The target was a type II toxin-antitoxin system RelE/ParE family toxin from Planctomycetales.

Target sequence: MSRRVSLTDRARRQLDDAAEWWSKNRSAEQAERWADLFTQAILDLGESAQRQPRARESKSLPIELRELLFGLGKKPSHRALFAIRPDQVVVYAIRHVSQSDVGIDDL

Starting antibody Fv, numbered sequentially along each chain: VH: QVQLVQSGAEVKKPGASVKVSCKASGYTFTSYGIHWVRQAPGQGLEYMGWISTAGGNTNYAQKFQGRVTMTRDTSISTVYMEVRRLRSDDTAVYYCATSDYEDSVWGQGTLVTVSS VL: DIVMTQSPSSLSASVGDRVTITCRASQNIFLFLHWYQHEPGKAPKLLIYAAKKLKGGVTSRFSGSGSGTDFTLTISTLQPEDFATYYCLQLISPPVTFGGGTKVDIK

Modelled complex:
Amino acid sequence: MSRRVSLTDRARRQLDDAAEWWSKNRSAEQAERWADLFTQAILDLGESAQRQPRARESKSLPIELRELLFGLGKKPSHRALFAIRPDQVVVYAIRHVSQSDVGIDDL
Amino acid sequence: QVQLVQSGAEVKKPGASVKVSCKASGYTFTSYGIHWVRQAPGQGLEYMGWISTAGGNTNYAQKFQGRVTMTRDTSISTVYMEVRRLRSDDTAVYYCATSDYEDSVWGQGTLVTVSS
Amino acid sequence: DIVMTQSPSSLSASVGDRVTITCRASQNIFLFLHWYQHEPGKAPKLLIYAAKKLKGGVTSRFSGSGSGTDFTLTISTLQPEDFATYYCLQLISPPVTFGGGTKVDIK
């Protein structure tokens, strides 16, 4: 059995914003491919979350935040920031890799 | 081996409350939260809410806010779901289910009949 | 709340037919969708998780497709045991919501 994986409202909006950027600036087909593969990777956290590295922000936050890096090419473009709870994985943020560090007010 | 066993059928009058139990076995109880879902006669499945078995925090569907309470007792691996101020349209089979994506496990269902 | 709209609400088909059931979400839910089969007198049975992945032990006659807001469950070769009601379910954000169901009657 794997843990439930869910997104906060903020993380869901960030994922939607990222997918919309792809659709608008590349193509609907590339947006769909990106979103499908990234959300498959996010859903796989139900089994793999404990194997993902701690996010750099984790040291300055009151929770242990981990990151999933994802990109269609050789370099990751986005990160999903999540925490592991005993009975679920919660994704708090979806960020482009070039964005500044997440603080408590961003979660 | 994973199993959810629910308490038996109940008959209640309007205005009463009912508390249905759901006992888990075959896995670490605090590793998976529990959903509650019901089905009234002739109707579709209706989501009621979820409880974290580790922390006890809950999330209820809007329709059930204020009438439903979910609790758990980790010492006996059991979740409880209580519906207060019962109405005749609360007559349904009530199910508990694990909250995993790949292998959801469901209880056998508990018929609650509300009649005057 | 994210509203899930299923169609059709019911259908009749012959053994051997290809059956298609659709589900539409009121918001982008990416791949956070499950398909359930529900037979009278039994607990619901998971068929497809993460929109497209077949649950272990489920016959390969069932398949899921789609992402975002539009999803399809397909039964490639309808069998007598497939008489049931089928539900989609979104899991991206609380509260979890079901579609209204599709009752499949065998001619």

All structures and binding outcomes described here were predicted by computer, not measured.

The first round made the light-chain swap p.Leu31Phe, which ranked far lower than the starting design. In CDR-L1, the leucine had rested against Asp36 and Gln40 on a target helix. With phenylalanine there was no reliable model of the complex, so a ring too bulky for that spot was only a possible explanation. The starting sequence remained the working design.

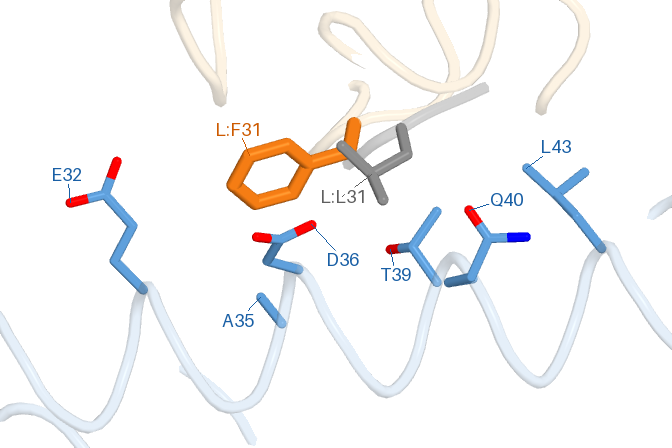
Light-chain p.Leu31Phe near target Asp36, Thr39 and Gln40, with the old side chain in gray, the new one in orange and target residues in blue. In every panel, a dashed line is a polar contact in that particular model; a bond that most other predictions lack is treated as absent in the text.

Round two combined heavy-chain p.Tyr101Ala with light-chain p.Ser93Gln, and the pair came out ahead in the prediction. The CDR-H3 tyrosine had lain against target Arg4 and Leu43 and hydrogen-bonded to the backbone of Val5, whereas alanine held no lasting contact. In CDR-L3, serine had only grazed target Leu7, Asp9 and Arg12, but the longer glutamine hydrogen-bonded to Asp9 and Arg12. Light-chain Gln27 also settled against that arginine. The new polar contacts may have outweighed the loss of the ring, though neither swap could be credited alone. Both entered the working design.

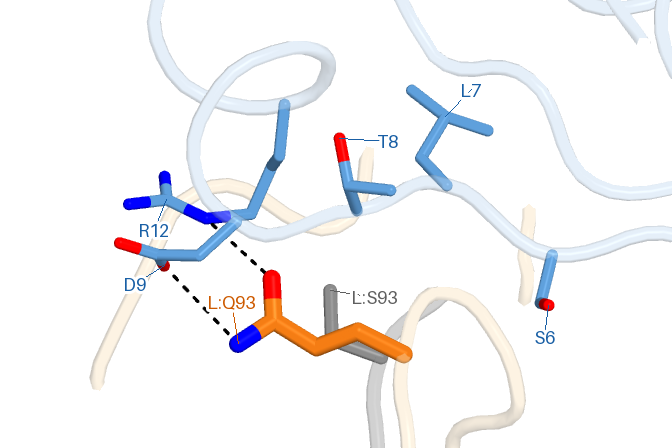
Light-chain p.Ser93Gln beside target Leu7, Asp9 and Arg12.

In round three, heavy-chain p.Gly33Arg was expected to reduce affinity sharply. This CDR-H1 glycine had made only glancing contact with target Asp87. Arginine might in principle pair with that carboxylate, but the variant could not be placed on the target with confidence. The position may have lacked room for a long side chain, or the loop may have needed glycine's flexibility. Glycine stayed.

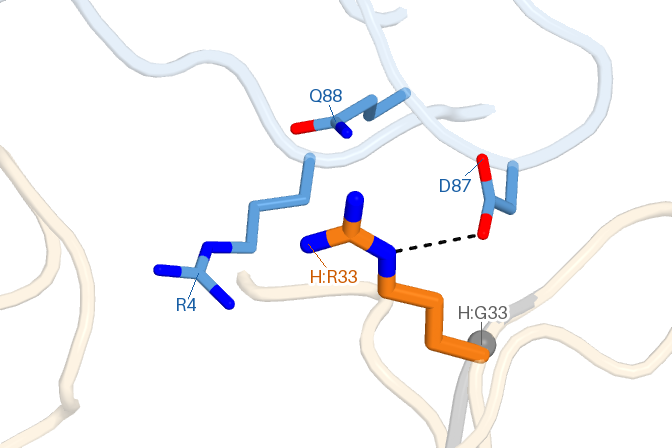
Heavy-chain p.Gly33Arg with target Arg4, Asp87 and Gln88.

Heavy-chain p.Tyr32Val and light-chain p.Phe32Trp, made together in round four, fell far behind in the prediction. The CDR-H1 tyrosine had covered target Met1 and Ser2 and hydrogen-bonded to the Met1 backbone. The CDR-L1 phenylalanine had sat on a largely nonpolar target patch of Leu7, Thr39 and Leu43. Removing one ring while enlarging the other left no dependable structure, and this round could not separate the two effects. Neither swap was kept.

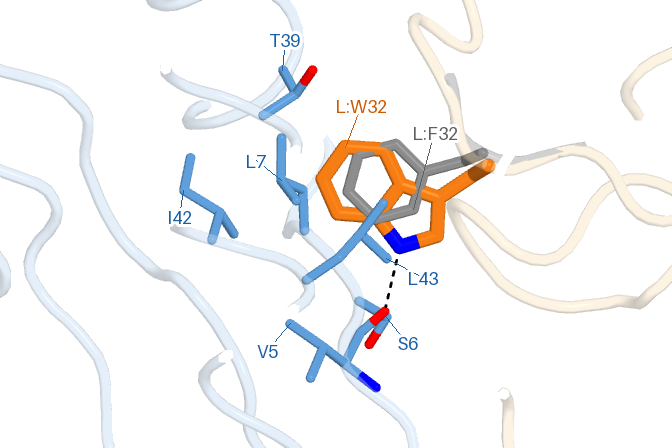
Light-chain p.Phe32Trp among target Val5, Leu7, Thr39 and Leu43.

Round five tested light-chain p.Gln93Phe, and it ranked lower than the working design. The ring lay against target Leu7 and Arg12 but could not replace glutamine's hydrogen bonds to Asp9 and Arg12. Packing shifted elsewhere too: light-chain Phe32 reached target Ile42, among other gains, while light-chain Phe30 lost target Ala35 and Thr39. An amide, able both to donate and to accept hydrogen bonds, seemed the better match for these oppositely charged neighbours, and glutamine was retained.

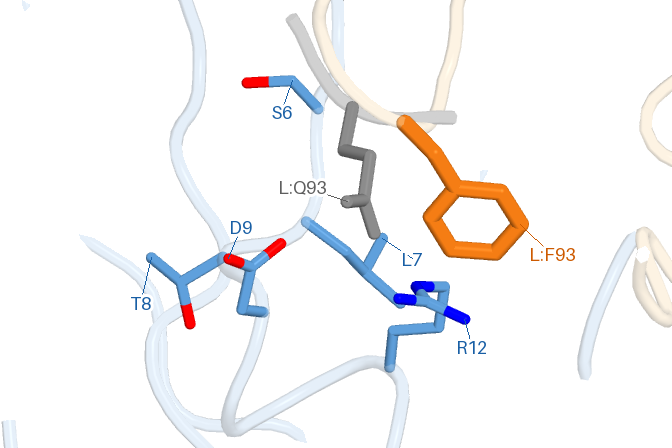
Light-chain p.Gln93Phe next to target Leu7, Asp9 and Arg12.

With light-chain p.Val96Phe, the design in round six ranked much lower. The CDR-L3 valine had scarcely reached target Arg4; phenylalanine pressed against it, as did heavy-chain Trp50. However, heavy-chain Tyr32 lost its hydrogen bond to the target Met1 backbone, and light-chain Gln27 no longer packed against target Arg12. The extra bulk may have nudged the antibody away from more useful contacts. The swap was dropped.

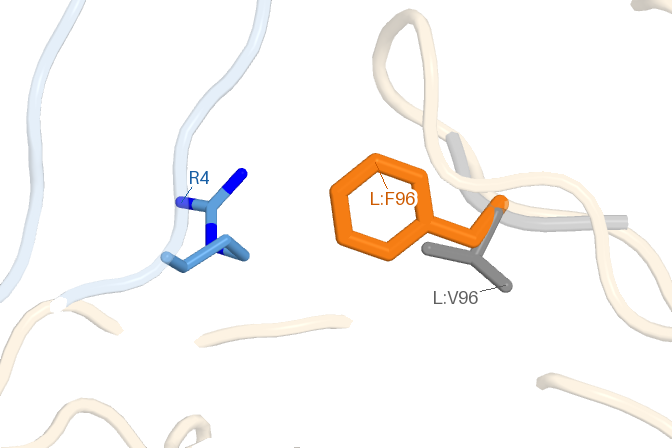
Light-chain p.Val96Phe and target Arg4.

Round seven introduced heavy-chain p.Thr53Lys, which came out far behind in the prediction. The CDR-H2 threonine had hydrogen-bonded to target Asp87 through its backbone, while lysine leaned on target Pro86 instead. Heavy-chain Gly33 gained a backbone hydrogen bond to Asp87, but heavy-chain Ser52 lost its bond to the same residue. Also gone were the contact of heavy-chain Trp50 with target Gln88 and the bond from heavy-chain Tyr32 to target Met1. The short, branched threonine, which was kept, probably helped hold the loop in register.

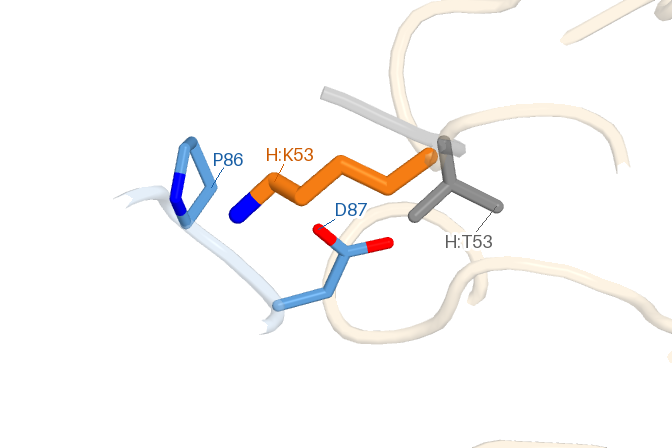
Heavy-chain p.Thr53Lys alongside target Pro86 and Asp87.

The swap in round eight, heavy-chain p.Asp100Thr, was expected to enhance affinity. In the working design, this CDR-H3 aspartate had touched target Met1 and hydrogen-bonded to the Ser2 backbone. Threonine gave up that bond and packed against both residues. One reading was that a neutral side chain with a methyl group cost less to bury there than a carboxylate. Threonine was carried forward.

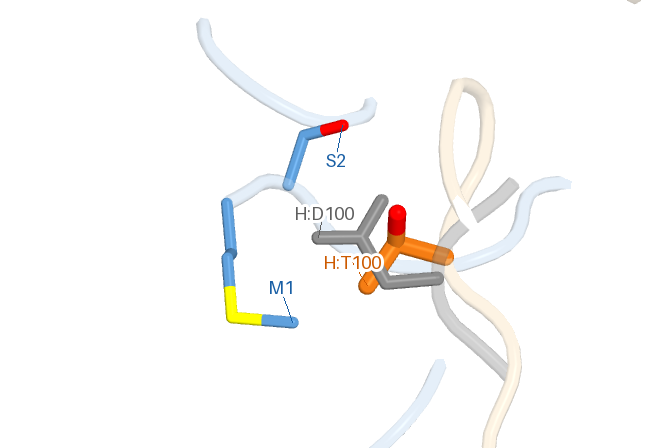
Heavy-chain p.Asp100Thr at target Met1 and Ser2.

Round nine made light-chain p.Phe32Trp on its own, and the variant ranked far lower. Phenylalanine had fitted against target Val5, Leu7, Thr39 and Leu43, but tryptophan yielded no trustworthy binding arrangement, perhaps because the indole was too large for the patch. This swap could thus have accounted for round four, leaving the effect of heavy-chain p.Tyr32Val unknown. The working design was unchanged.

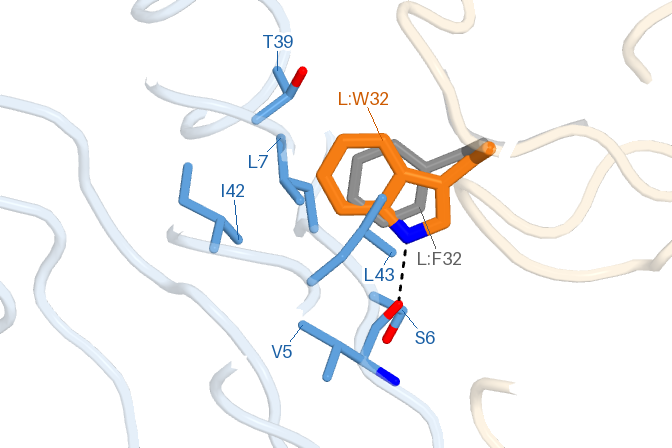
Light-chain p.Phe32Trp with target Val5, Leu7, Thr39, Ile42 and Leu43.

In round ten, the light-chain swaps p.Phe30Tyr and p.Phe32Ile were together expected to reduce affinity greatly. Tyrosine preserved the original ring's contacts with target Leu15, Ala35 and Thr39, and hydrogen-bonded to Asp16 instead of resting on it. Light-chain Asn28, meanwhile, exchanged its own bond to Asp16 for a backbone bond to target Arg12. Isoleucine still met target Thr39 and Leu43 but no longer reached Val5 or Leu7. Either the rearranged hydrogen bonds or the poorer nonpolar coverage could have been responsible, and both swaps were discarded.

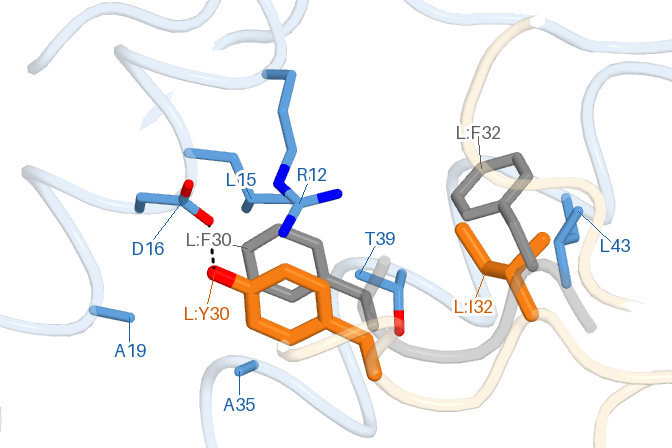
Light-chain p.Phe30Tyr and p.Phe32Ile near target Leu15, Asp16, Ala35, Thr39 and Leu43.

Light-chain p.Phe32Asn followed in round eleven and landed far behind in the prediction. No credible complex emerged once the ring spanning target Val5, Leu7, Thr39 and Leu43 gave way to a small polar amide. Taken with the tryptophan and isoleucine variants, this suggested that the patch needed phenylalanine's size and shape as well as its hydrophobicity. Phenylalanine stayed in place.

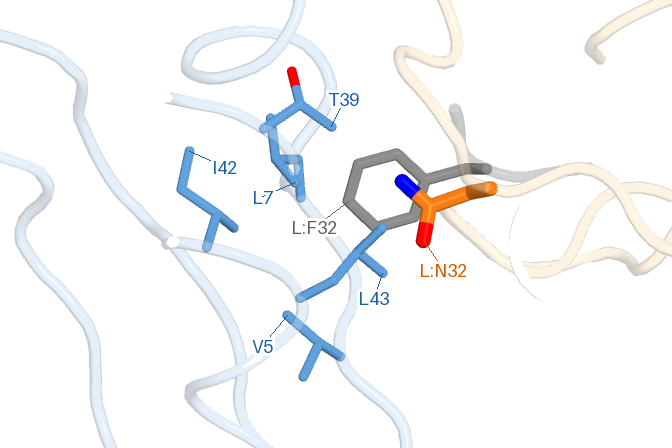
Light-chain p.Phe32Asn, laid onto the earlier design's pose, with target Val5, Leu7, Thr39 and Leu43.

Round twelve paired heavy-chain p.Ser52Arg with light-chain p.Lys53Arg and ranked much lower. The CDR-H2 serine had hydrogen-bonded to target Asp87, while the CDR-L2 lysine had only brushed target Asp44. The variant's placement was too uncertain to show new contacts. Crowding by arginine at the serine's close contact was plausible, but the swaps were not tested separately. Neither was adopted.

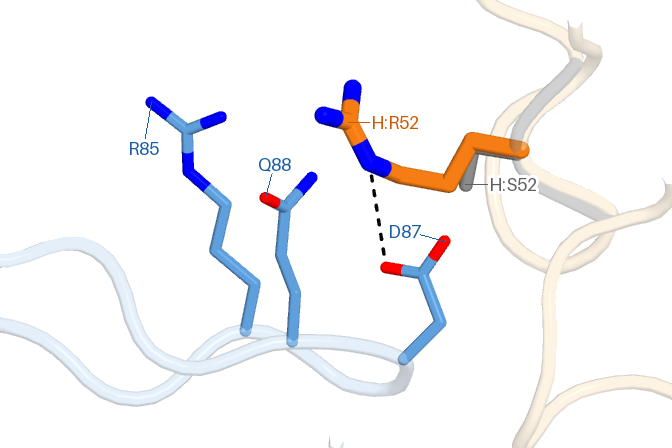
Heavy-chain p.Ser52Arg beside target Arg85, Asp87 and Gln88.

For heavy-chain p.Tyr32Phe plus light-chain p.Phe30Arg, in round thirteen, a large reduction in affinity was predicted. The first swap removed the hydroxyl from a residue that had hydrogen-bonded to the target Met1 backbone. The second put a flexible, charged side chain where a ring had lain across target Leu15, Asp16, Ala35 and Thr39. Despite the nearby aspartate, no convincing complex formed in the model, and the loss could not be assigned to either swap. Both were set aside.

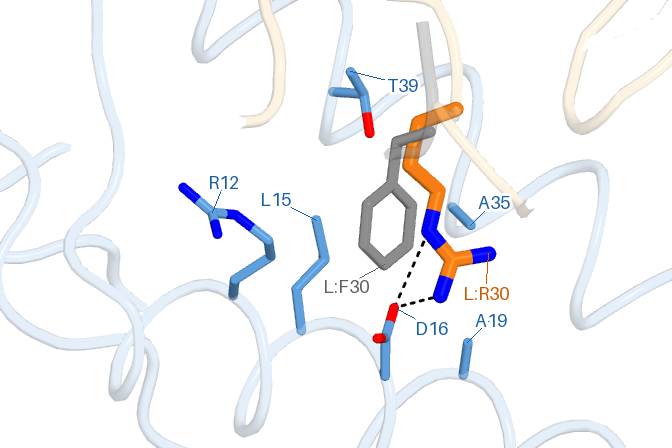
Light-chain p.Phe30Arg among target Leu15, Asp16, Ala35 and Thr39.

Round fourteen, light-chain p.Phe30His, came out far behind the working design in the prediction. Phenylalanine had bridged target Leu15 and Asp16 on one side and Ala35 and Thr39 on the other; with histidine, the binding geometry was unresolved. A smaller, more polar ring apparently could not stand in on this partly nonpolar helical surface, so phenylalanine remained.

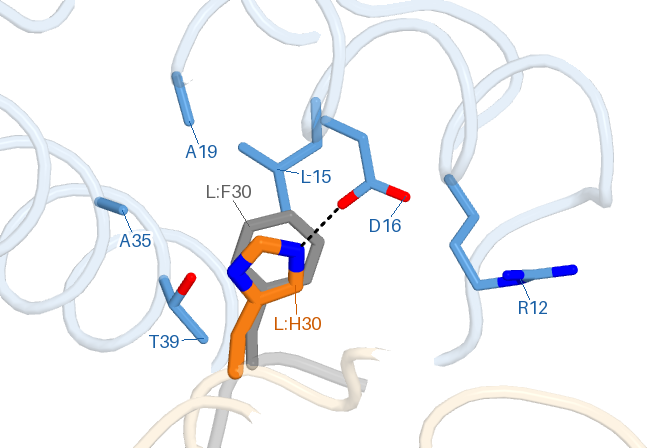
Light-chain p.Phe30His with target Leu15, Asp16, Ala35 and Thr39.

In round fifteen, heavy-chain p.Tyr32His ranked higher. Histidine still lay against target Met1, but hydrogen-bonded to the backbone of Ser2 rather than that of Met1. Heavy-chain Glu102 gained a hydrogen bond to target Ser2, light-chain Lys53 gained one to target Gln40, and light-chain Asn28 packed against target Asp16. The compact polar ring may have let the target's N-terminus seat more closely. It joined the working design.

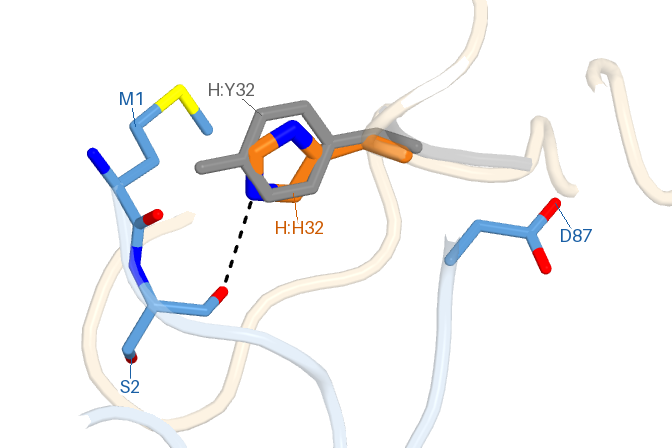
Heavy-chain p.Tyr32His near target Met1, Ser2 and Asp87.

The best design overall carried heavy-chain p.Tyr32His, p.Asp100Thr and p.Tyr101Ala with light-chain p.Ser93Gln. It ranked far higher than the start, and its interface was predicted with confidence.

Final sequence: VH: QVQLVQSGAEVKKPGASVKVSCKASGYTFTSHGIHWVRQAPGQGLEYMGWISTAGGNTNYAQKFQGRVTMTRDTSISTVYMEVRRLRSDDTAVYYCATSTAEDSVWGQGTLVTVSS VL: DIVMTQSPSSLSASVGDRVTITCRASQNIFLFLHWYQHEPGKAPKLLIYAAKKLKGGVTSRFSGSGSGTDFTLTISTLQPEDFATYYCLQLIQPPVTFGGGTKVDIK

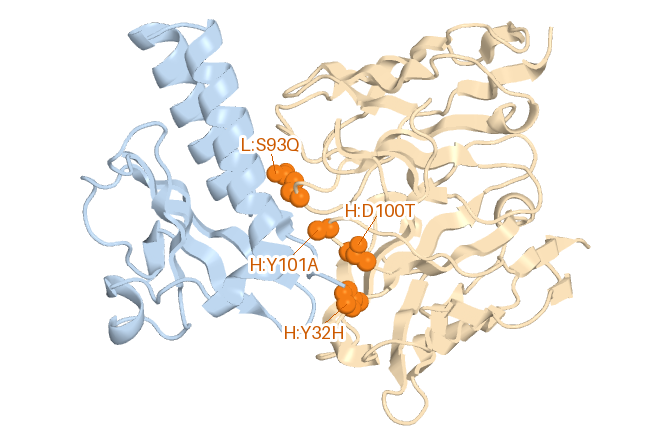
The whole final complex, with the target in pale blue, the binder in pale orange and side chains that differ from the start as orange spheres.

On this target, the predictions favored a nonpolar core bordered by hydrogen bonds. Light-chain Phe30 covered target Leu15, Ala35 and Thr39, and light-chain Phe32 covered Leu7, Thr39 and Leu43; every variant that replaced either ring ranked far lower. Around them, the preferred side chains were an amide at light-chain position 93 for target Asp9 and Arg12, and histidine and threonine at heavy-chain positions 32 and 100 for the target's N-terminus. Heavy-chain Trp50, Ser52 and Thr53 held the target around Asp87, while the ring at heavy-chain position 101 was dispensable, at least alongside light-chain Gln93. Light-chain Gln27, Asn28 and Lys52 supplied polar partners for target Arg12, Asp16 and Asp36, respectively, but were never varied.

The predictions disfavored phenylalanine in place of the smaller aliphatic residues at light-chain positions 31 and 96. They also disfavored long basic side chains near target Asp87, at heavy-chain positions 33 and 53 and, less certainly, 52, where compact residues fared better despite the opposite charge on offer.